# Building a minibinder against a DUF86 domain protein, one variant at a time

Our target is a DUF86 domain-containing protein from an uncultured Selenomonas species; the chain shown may be one domain of it. Structures and outcomes here are computed, not measured, so the binding effects may be plausible but remain predictions only.

Target sequence: MIISERDAHILQKMTQHCDEIYETLQYFGATKEEFLGNSICHGAACMEFQLVGEGIKLLSRNILGNGPEVPWNRIQEMGDFIGTQYYNADFEKIWDRIHEDIPVLREYCANLLKENNYEIIRVSPIPRK

The site is mostly helical. Target residues I40, A44, M47 and L51 offer a greasy strip, with K13, H17, E20 and E48 adding charge and polarity nearby. Y27 and F28 supply aromatic rings, and loops bring in Y86, Y87, P125 and P127.

Starting binder, the first parent: SLLALFEKMEDGYKEFLAGLLKVDEAMKKLSGDDEEELEALKKILKAAQKTYIAAMKKIDKEFDKELEEEDDDDDDDDD

This is the structural model for those sequences.
């Protein structure tokens, strides 16, 4: 499908934030146990997740409808929960969303960008080890 | 605009992430001999995170308000 420049910018940011989640996990060497027990690790990952969820709210509705396989509602709801009730968060559920849902959304966003000749942004605030 | 608010969220995230990573590095250097300093760093981290979450809640409220105002222009011809 053809996308606007505004939607392309949003998709680029969302793809970048999806990548930041996995870069955070790599930086900490996070197994599931490390993620659950390391508040710096899951704190950073949750903030990156929240930004992905906020990005969904900005996208034109036809982009969501063009990707019915993407768990848009589940990702957005988890992002909202993080933003409002972080201290009550179930980090096991967040770990599951990161590994089950985020890859589906990331692949869709990246493919749509490639179809429209937009580049994937690779700038990251997370240091490489 | 909604995009401008999103970019403010991204700026806040980058600042807070930089702080998180500095605290993480400091905690790793202290190891088990400095329990008082480790607890002080954990308190600083907790306070900084609380401040960040409060700031994001404020921006999120403005975000939701702007979303609602855009939807209200088309709200309804209920028939």
């Amino acid at each position: 499908m053809i996308i606007s420049e505004r939607d392309a910018h949003i998709l680029q940011k969302m793809t970048q934030h999806c990548d930041e989640i996995y870069e955070t996990l790599q930086y900490f060497g996070a197994t599931k146990e490390e993620f659950l027990g390391n508040s710096i690790c899951h704190g950073a990952a949750c903030m990156e997740f929240q930004l992905v969820g906020e990005g969904i709210k900005l996208l034109s509705r036809n982009i969501l409808g063009n990707g019915p396989e993407v768990p848009w509602n589940r990702i957005q709801e988890m992002g909202d929960f993080i933003g409002t009730q972080y201290y009550n968060a179930d980090f096991e559920k967040i770990w599951d969303r990161i590994h089950e849902d985020i890859p589906v959304l990331r692949e869709y966003c990246a493919n749509l960008l490639k179809e429209n000749n937009y580049e994937i942004i690779r700038v990251s605030p997370i240091p490489r080890k | 605009s909604l995009l401008a608010l999103f970019e403010k969220m991204e700026d806040g995230y980058k600042e807070f992430l930089a702080g998180l990573l500095k605290v993480d590095e400091a905690m790793k250097k202290l190891s088990g001999d400095d329990e008082e300093e480790l607890e002080a760093l954990k308190k600083i981290l907790k306070a900084a995170q609380k401040t960040y979450i409060a700031a994001m809640k404020k921006i999120d409220k403005e975000f939701d308000k702007e979303l609602e105002e855009e939807d209200d222009d088309d709200d309804d011809d209920d028939d």

This is a 79-residue minibinder with two helices and an acidic tail. In the modelled complex, helix 1 lays F6, Y13, L17 and L21 along the target, while E7 and E10 form salt bridges with target K13. Helix 2 adds L45, Q49, Y52 and I53, with D60 and D64 pairing with target K57.

## Y13R with L21V

The thing to know about Y13R with L21V is that it is predicted to weaken the interaction with the target, by a large margin. The parent stays. Both positions are on helix 1. In the parent, Y13 touches target E20, M47, E48, L51 and P125 and hydrogen-bonds to E48; L21 rests on Y27 and P127. The variant has no pose we can trust, so its contacts can't be read. A likely factor is the loss of an aromatic ring from a partly greasy pocket, but the two changes aren't separated.

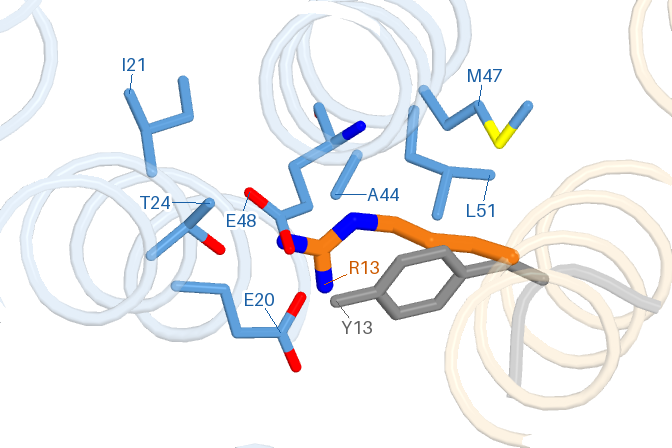
Close-up of Y13R, laid onto the earlier design's pose, with the old side chain gray, the new one orange and target residues including E20, M47, E48 and L51 blue. In every panel, a dashed line is a polar contact in that particular model; the text goes by what most predictions agree on, which may be fewer bonds.

## D24H with F63M

Applied to this binder, D24H with F63M is predicted to be beneficial for binding the target. Both changes carry forward into a new parent. On helix 1, D24 touches target I40; H24 keeps that contact and adds F28. On helix 2, F63 leans on target K57 and L58, and M63 keeps only L58. Histidine's aromatic ring plausibly suits F28 better than a charged aspartate does, though the pair shares the credit.

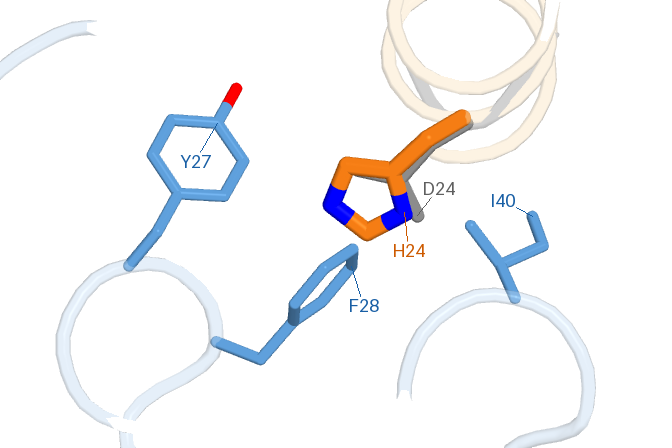
Close-up of D24H with target residues Y27, F28 and I40.

## F16E with K50E and Y52M

Computed for F16E with K50E and Y52M: much weaker binding to the target. The parent stays. F16 on helix 1 and Y52 on helix 2 both pack against target M47, while K50 only grazes Y87. The model finds no dependable pose for the variant, so there are no new contacts to compare. Putting a charged glutamate where F16 meets greasy M47 is a plausible cause, but three changes arrive together.

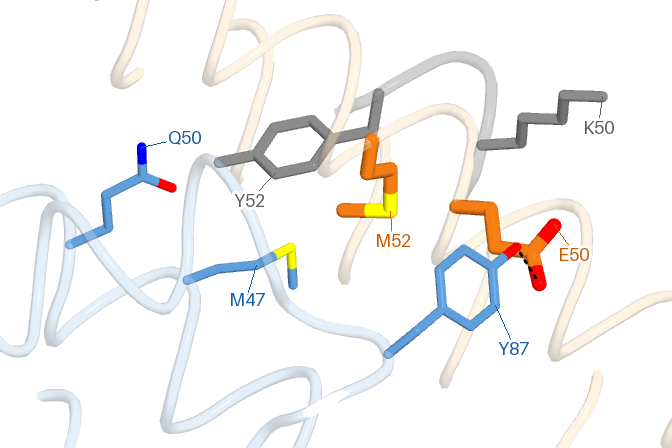
Close-up of Y52M and K50E with target residues M47, Q50 and Y87.

## H24T with M27Y

Under H24T with M27Y, affinity for the target is predicted to go down. The parent keeps H24 and M27. H24 packs against target F28 and I40; T24 makes only glancing contact with Y27, F28 and I40. M27, also on helix 1, just brushes I40, and Y27 on the binder finds no lasting partner. Threonine is smaller and has no ring, which probably costs contact here, though M27Y may contribute.

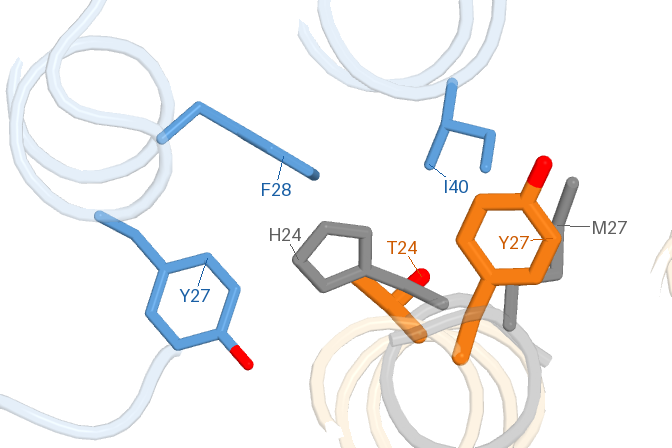
Close-up of H24T and M27Y with target residues Y27, F28 and I40.

## L20I with L45Y

It is through L20I with L45Y that the binder is modified, and its affinity for the target is predicted to rise. Both changes carry forward. On helix 1, I20 keeps L20's contacts with target I40 and A44. On helix 2, L45 touches I40; Y45 keeps that, packs against S39 and hydrogen-bonds to its backbone. Tyrosine can offer both a ring and a polar group, a likely advantage at this mixed spot, though the pair is scored together.

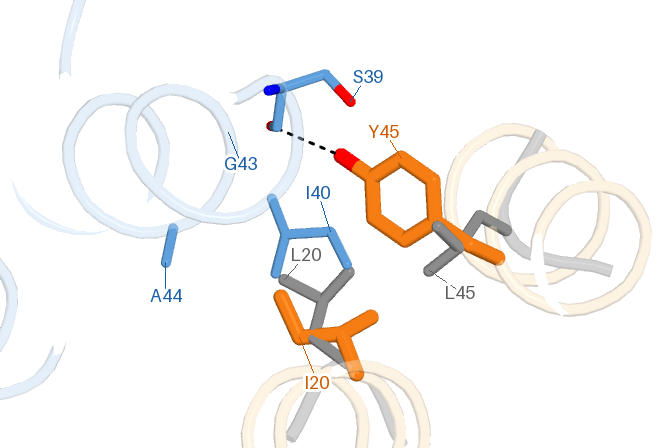
Close-up of L20I and L45Y with target residues S39, I40, G43 and A44.

## Y13F with K14L

The thing to know about Y13F with K14L is that it is predicted to weaken the interaction with the target. The parent stays. F13 keeps target E48 and L51 and gains M47, but gives up E20, P125 and the hydrogen bond to E48. Next door on helix 1, L14 packs against P125, which K14 only brushes. Losing tyrosine's polar group is one possible cost; K14L is another, and this variant can't tell them apart.

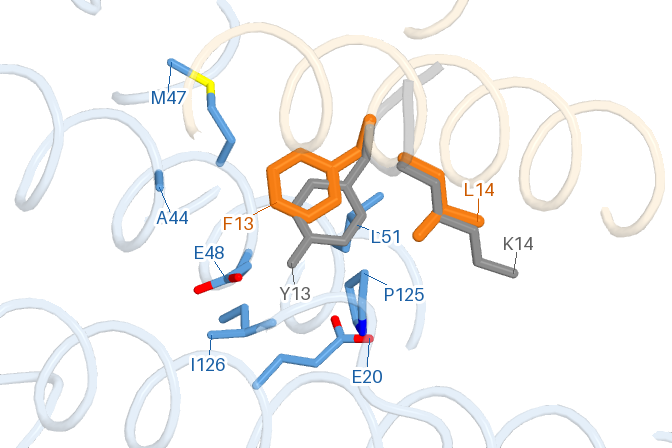
Close-up of Y13F and K14L with target residues including E20, M47, E48, L51 and P125.

## E10D with K57F

Applied to this binder, E10D with K57F is predicted to be strongly detrimental to binding the target. The parent stays. On helix 1, D10 preserves E10's salt bridge with target K13 and hydrogen bond to H17, but no longer packs against H17. On helix 2, F57 still touches target T84, as the binder's K57 does. Nearby, F6 loses L51. Aspartate's shorter side chain may fit less well, but so many contacts survive that they don't account for a drop this large.

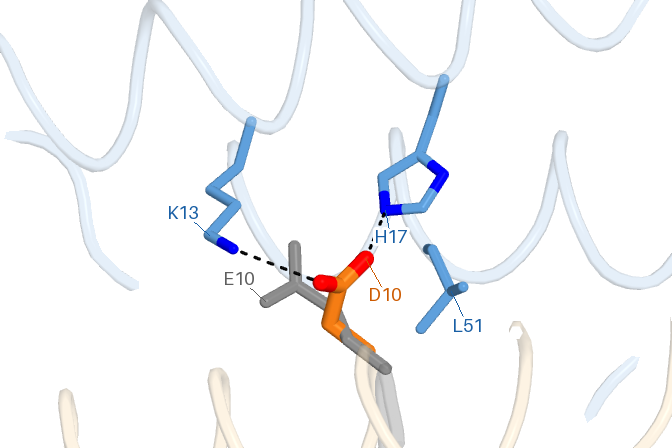
Close-up of E10D with target residues K13, H17 and L51.

## Y13F with K57L

Computed for Y13F with K57L: essentially unaltered binding to the target. The parent is kept, so neither change carries forward. F13 again trades E20, P125 and the hydrogen bond to E48 for contact with target M47. L57 merely skims G83 and T84, where the binder's K57 packs against T84. The ring at 13 may matter more than its polar group. Since this F13 variant holds level, K14L comes under some suspicion in the earlier one, though K57L could be masking a cost.

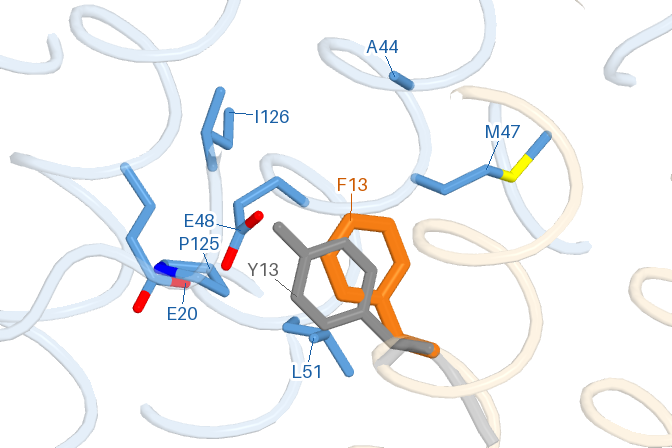
Close-up of Y13F with target residues including E20, M47, E48, L51 and P125.

## I20A with I53L and K57L

Under I20A with I53L and K57L, affinity for the target is predicted to go up. All three changes carry forward. On helix 1, A20 only skims target I40, whereas I20 packs against I40 and A44. On helix 2, L53 keeps I53's contacts with Y86 and Y87 and adds M47, while L57 lightly meets G83 and T84. Q49 also gains a hydrogen bond to Y87. Leucine's reach to M47 may outweigh the contact lost at 20, but nothing here isolates it.

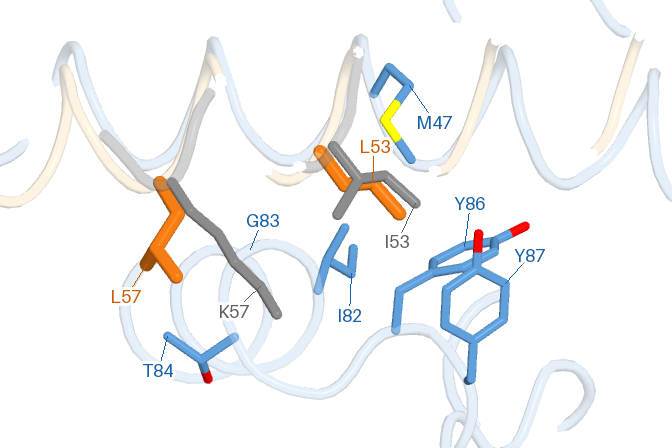
Close-up of I53L and K57L with target residues M47, I82, G83, T84, Y86 and Y87.

## D60S with D73A

It is through D60S with D73A that the binder is modified, and its affinity for the target is predicted to hold about steady. The parent stays. On helix 2, D60 forms a salt bridge with target K57 but sits near the like charges of E54 and D80. S60 drops that bridge and hydrogen-bonds to E54. D73, in the acidic tail, has no lasting contact before or after. Losing an attraction and a repulsion together may roughly cancel.

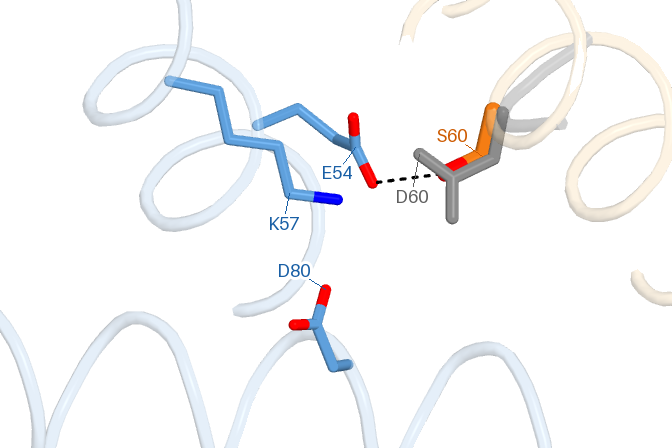
Close-up of D60S with target residues E54, K57 and D80.

## L2Y with F6W

The thing to know about L2Y with F6W is that it is predicted to weaken the interaction with the target. The parent keeps L2 and F6. Both lie near the start of helix 1. Y2 holds L2's contact with target L58. W6 reaches I10 and M14 and hydrogen-bonds to the backbone of L51, but stops packing against L51 and E54. Tryptophan's extra bulk may fit poorly, although the new contacts alone wouldn't predict a loss.

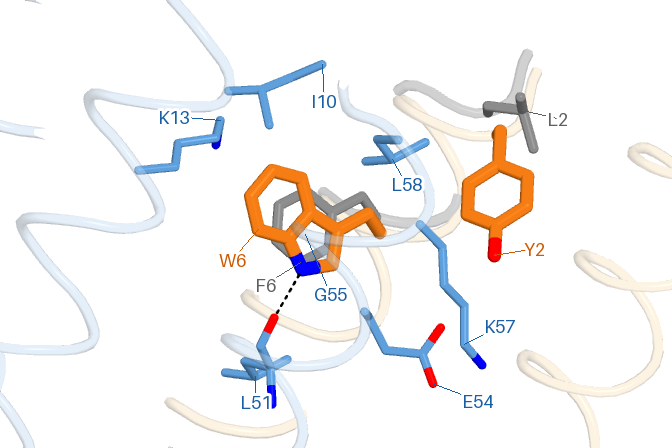
Close-up of F6W and L2Y with target residues including I10, K13, L51, E54 and L58.

## L3S with Y13R and Y45S

Applied to this binder, L3S with Y13R and Y45S is predicted to be strongly detrimental to binding the target. The parent stays. In it, L3 packs against target K13, Y13 spans E20, E48, L51 and P125, and Y45 touches I40 and hydrogen-bonds to the backbone of S39. The variant has no reliable pose to compare. All three changes remove greasy or aromatic surface, a reasonable suspect, with no single one singled out.

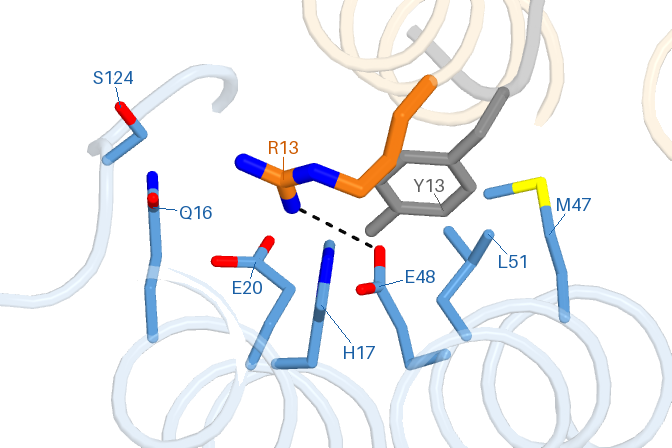
Close-up of Y13R with target residues including H17, E20, M47, E48 and L51.

## K50F with D64R

Computed for K50F with D64R: nearly unaltered binding to the target. The parent stays. On helix 2, F50 grazes target Y87 just as K50 does. D64 gives up its salt bridge with target K57, and R64 finds no steady partner. Q49 also loses its contacts with Y87. The lost bridge may be worth little, perhaps because D60 still pairs with target K57.

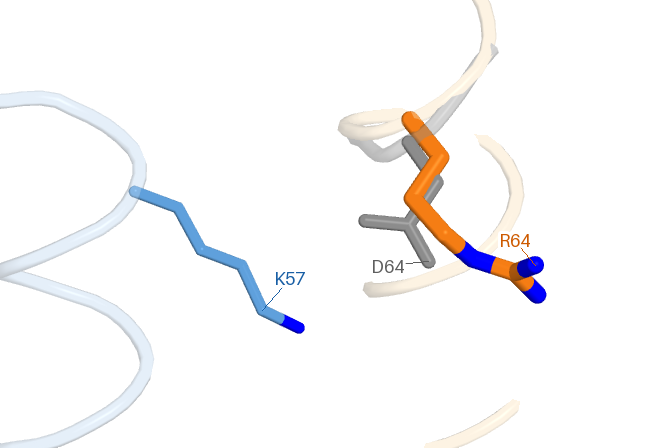
Close-up of D64R with target residue K57.

## L17D with A20P

Under L17D with A20P, affinity for the target is predicted to go down sharply. The parent keeps L17 and A20. Both sit on helix 1, where L17 packs against target P125 and A20 skims I40. The variant's pose is too uncertain to read. Proline tends to disrupt a helix, and aspartate puts charge where a greasy side chain sat; either could be responsible.

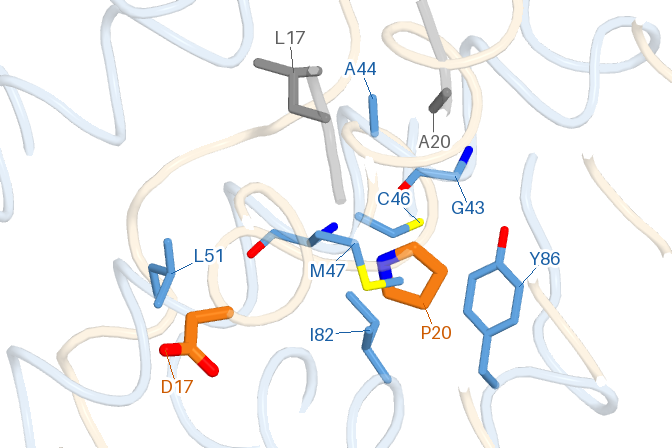
Close-up of L17D and A20P, laid onto the earlier design's pose, with target residues including G43, A44, M47 and L51.

## L53F with D60S

It is through L53F with D60S that the binder is modified, and its affinity for the target is predicted to hold about steady. The parent stays. F53 keeps target M47 and Y86 and swaps Y87 for I82. S60 again exchanges the salt bridge with target K57 for a hydrogen bond to E54. Elsewhere, Y45 loses its hydrogen bond to S39 and Q49 loses the one to Y86. Both leucine and phenylalanine are greasy, so position 53 may accept either.

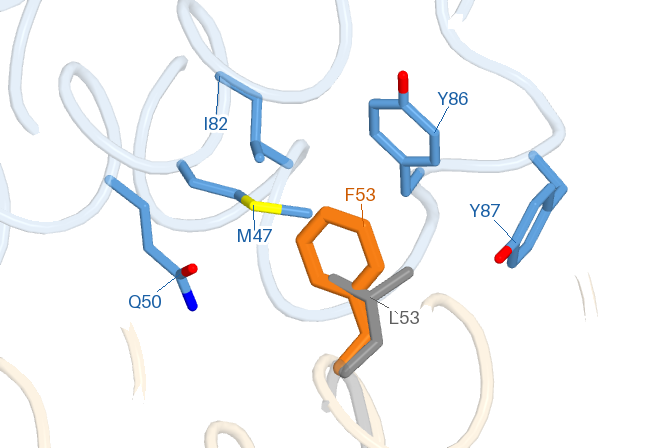
Close-up of L53F with target residues M47, Q50, I82, Y86 and Y87.

## M9F with L21Y and K28R

The thing to know about M9F with L21Y and K28R is that it is predicted to weaken the interaction with the target, by a large margin. The parent stays. All three positions are on helix 1. F9 keeps target E54 and adds Q50 and L51. Y21 keeps Y27 and F28, trades P127 for I126 and hydrogen-bonds to T24. K28 sits near the like charge of K129, and R28 near that of R128. The new contacts look generous and don't explain the fall.

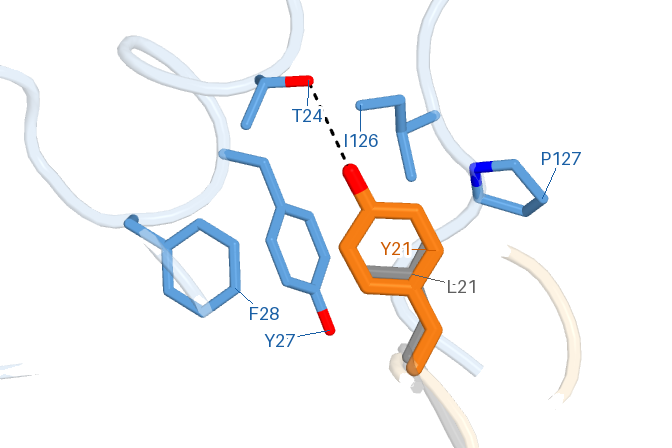
Close-up of L21Y with target residues T24, Y27, F28, I126 and P127.

## M9N with L21V

Applied to this binder, M9N with L21V is predicted to be strongly detrimental to binding the target. The parent stays. N9 only skims target Q50, L51 and E54, where M9 packs against E54. V21 keeps Y27 and P127 but loses F28. Less greasy surface at both positions is a plausible reason, with the shares unknown.

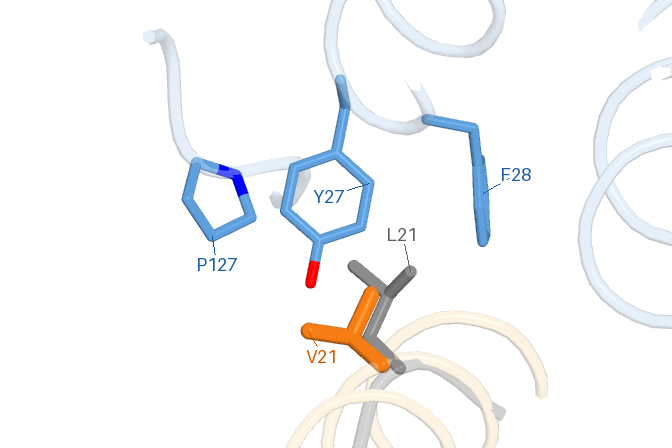
Close-up of L21V with target residues Y27, F28 and P127.

## L2Y with Y45L

Computed for L2Y with Y45L: much weaker binding to the target. The parent stays. Y2 keeps the contact with target L58. L45 keeps I40 but loses Y45's hydrogen bond to the backbone of S39, and Q49 loses Y87. Leucine has no polar group to replace that bond, a likely part of the cost, though L2Y may add its own.

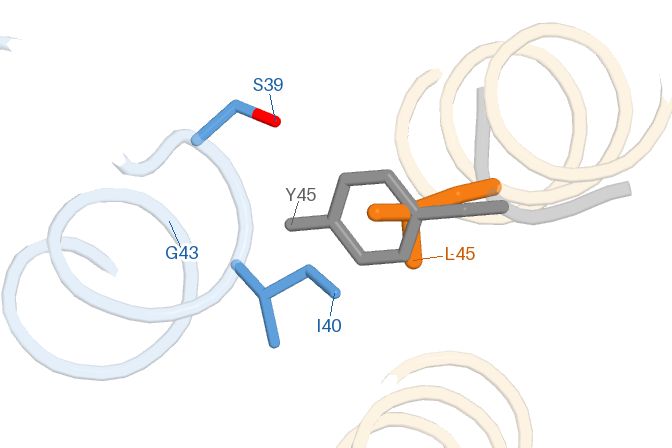
Close-up of Y45L with target residues S39, I40 and G43.

## The final design

The overall best is the parent carrying D24H, F63M, L20A, L45Y, I53L and K57L, predicted to bind far better than the starting design.

Final binder sequence: SLLALFEKMEDGYKEFLAGALKVHEAMKKLSGDDEEELEALKKIYKAAQKTYLAAMLKIDKEMDKELEEEDDDDDDDDD

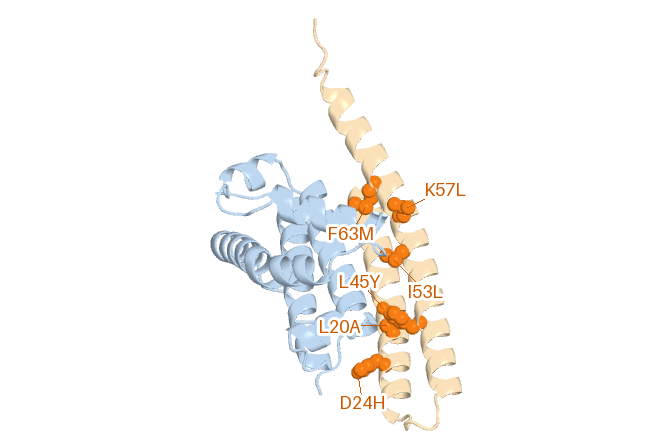
The whole final complex, with the target pale blue, the binder pale orange and the side chains that differ from the start shown as orange spheres.

## What this target wants from a binder

The predictions favor a mostly greasy helix 1 with a few well-placed polar groups. Position 13 wants an aromatic ring: both arginine variants fall far, while phenylalanine holds level in one pairing and loses in another. Leucines at 17 and 21 cover target P125, P127, Y27 and F28, and every replacement tried there comes with a large loss, always alongside other changes. F6 and M9 look best left alone, with the same caution. E7 and E10 suit target K13, and glutamate looks the safer choice over aspartate at 10.

At 24, histidine is favored for meeting F28 and I40. At 45, tyrosine is favored for pairing I40 with the backbone of S39. Position 20 accepts small or greasy side chains, and 53 accepts leucine or phenylalanine near M47 and Y86. D60 and D64 face target K57, yet each can apparently be replaced at little cost.

What to avoid, as far as grouped changes can show: charge at 13, 16 or 17, proline within helix 1, and tyrosine at position 2, which features in two losing variants. More contacts alone are no guarantee, as the W6 and Y21 variants show.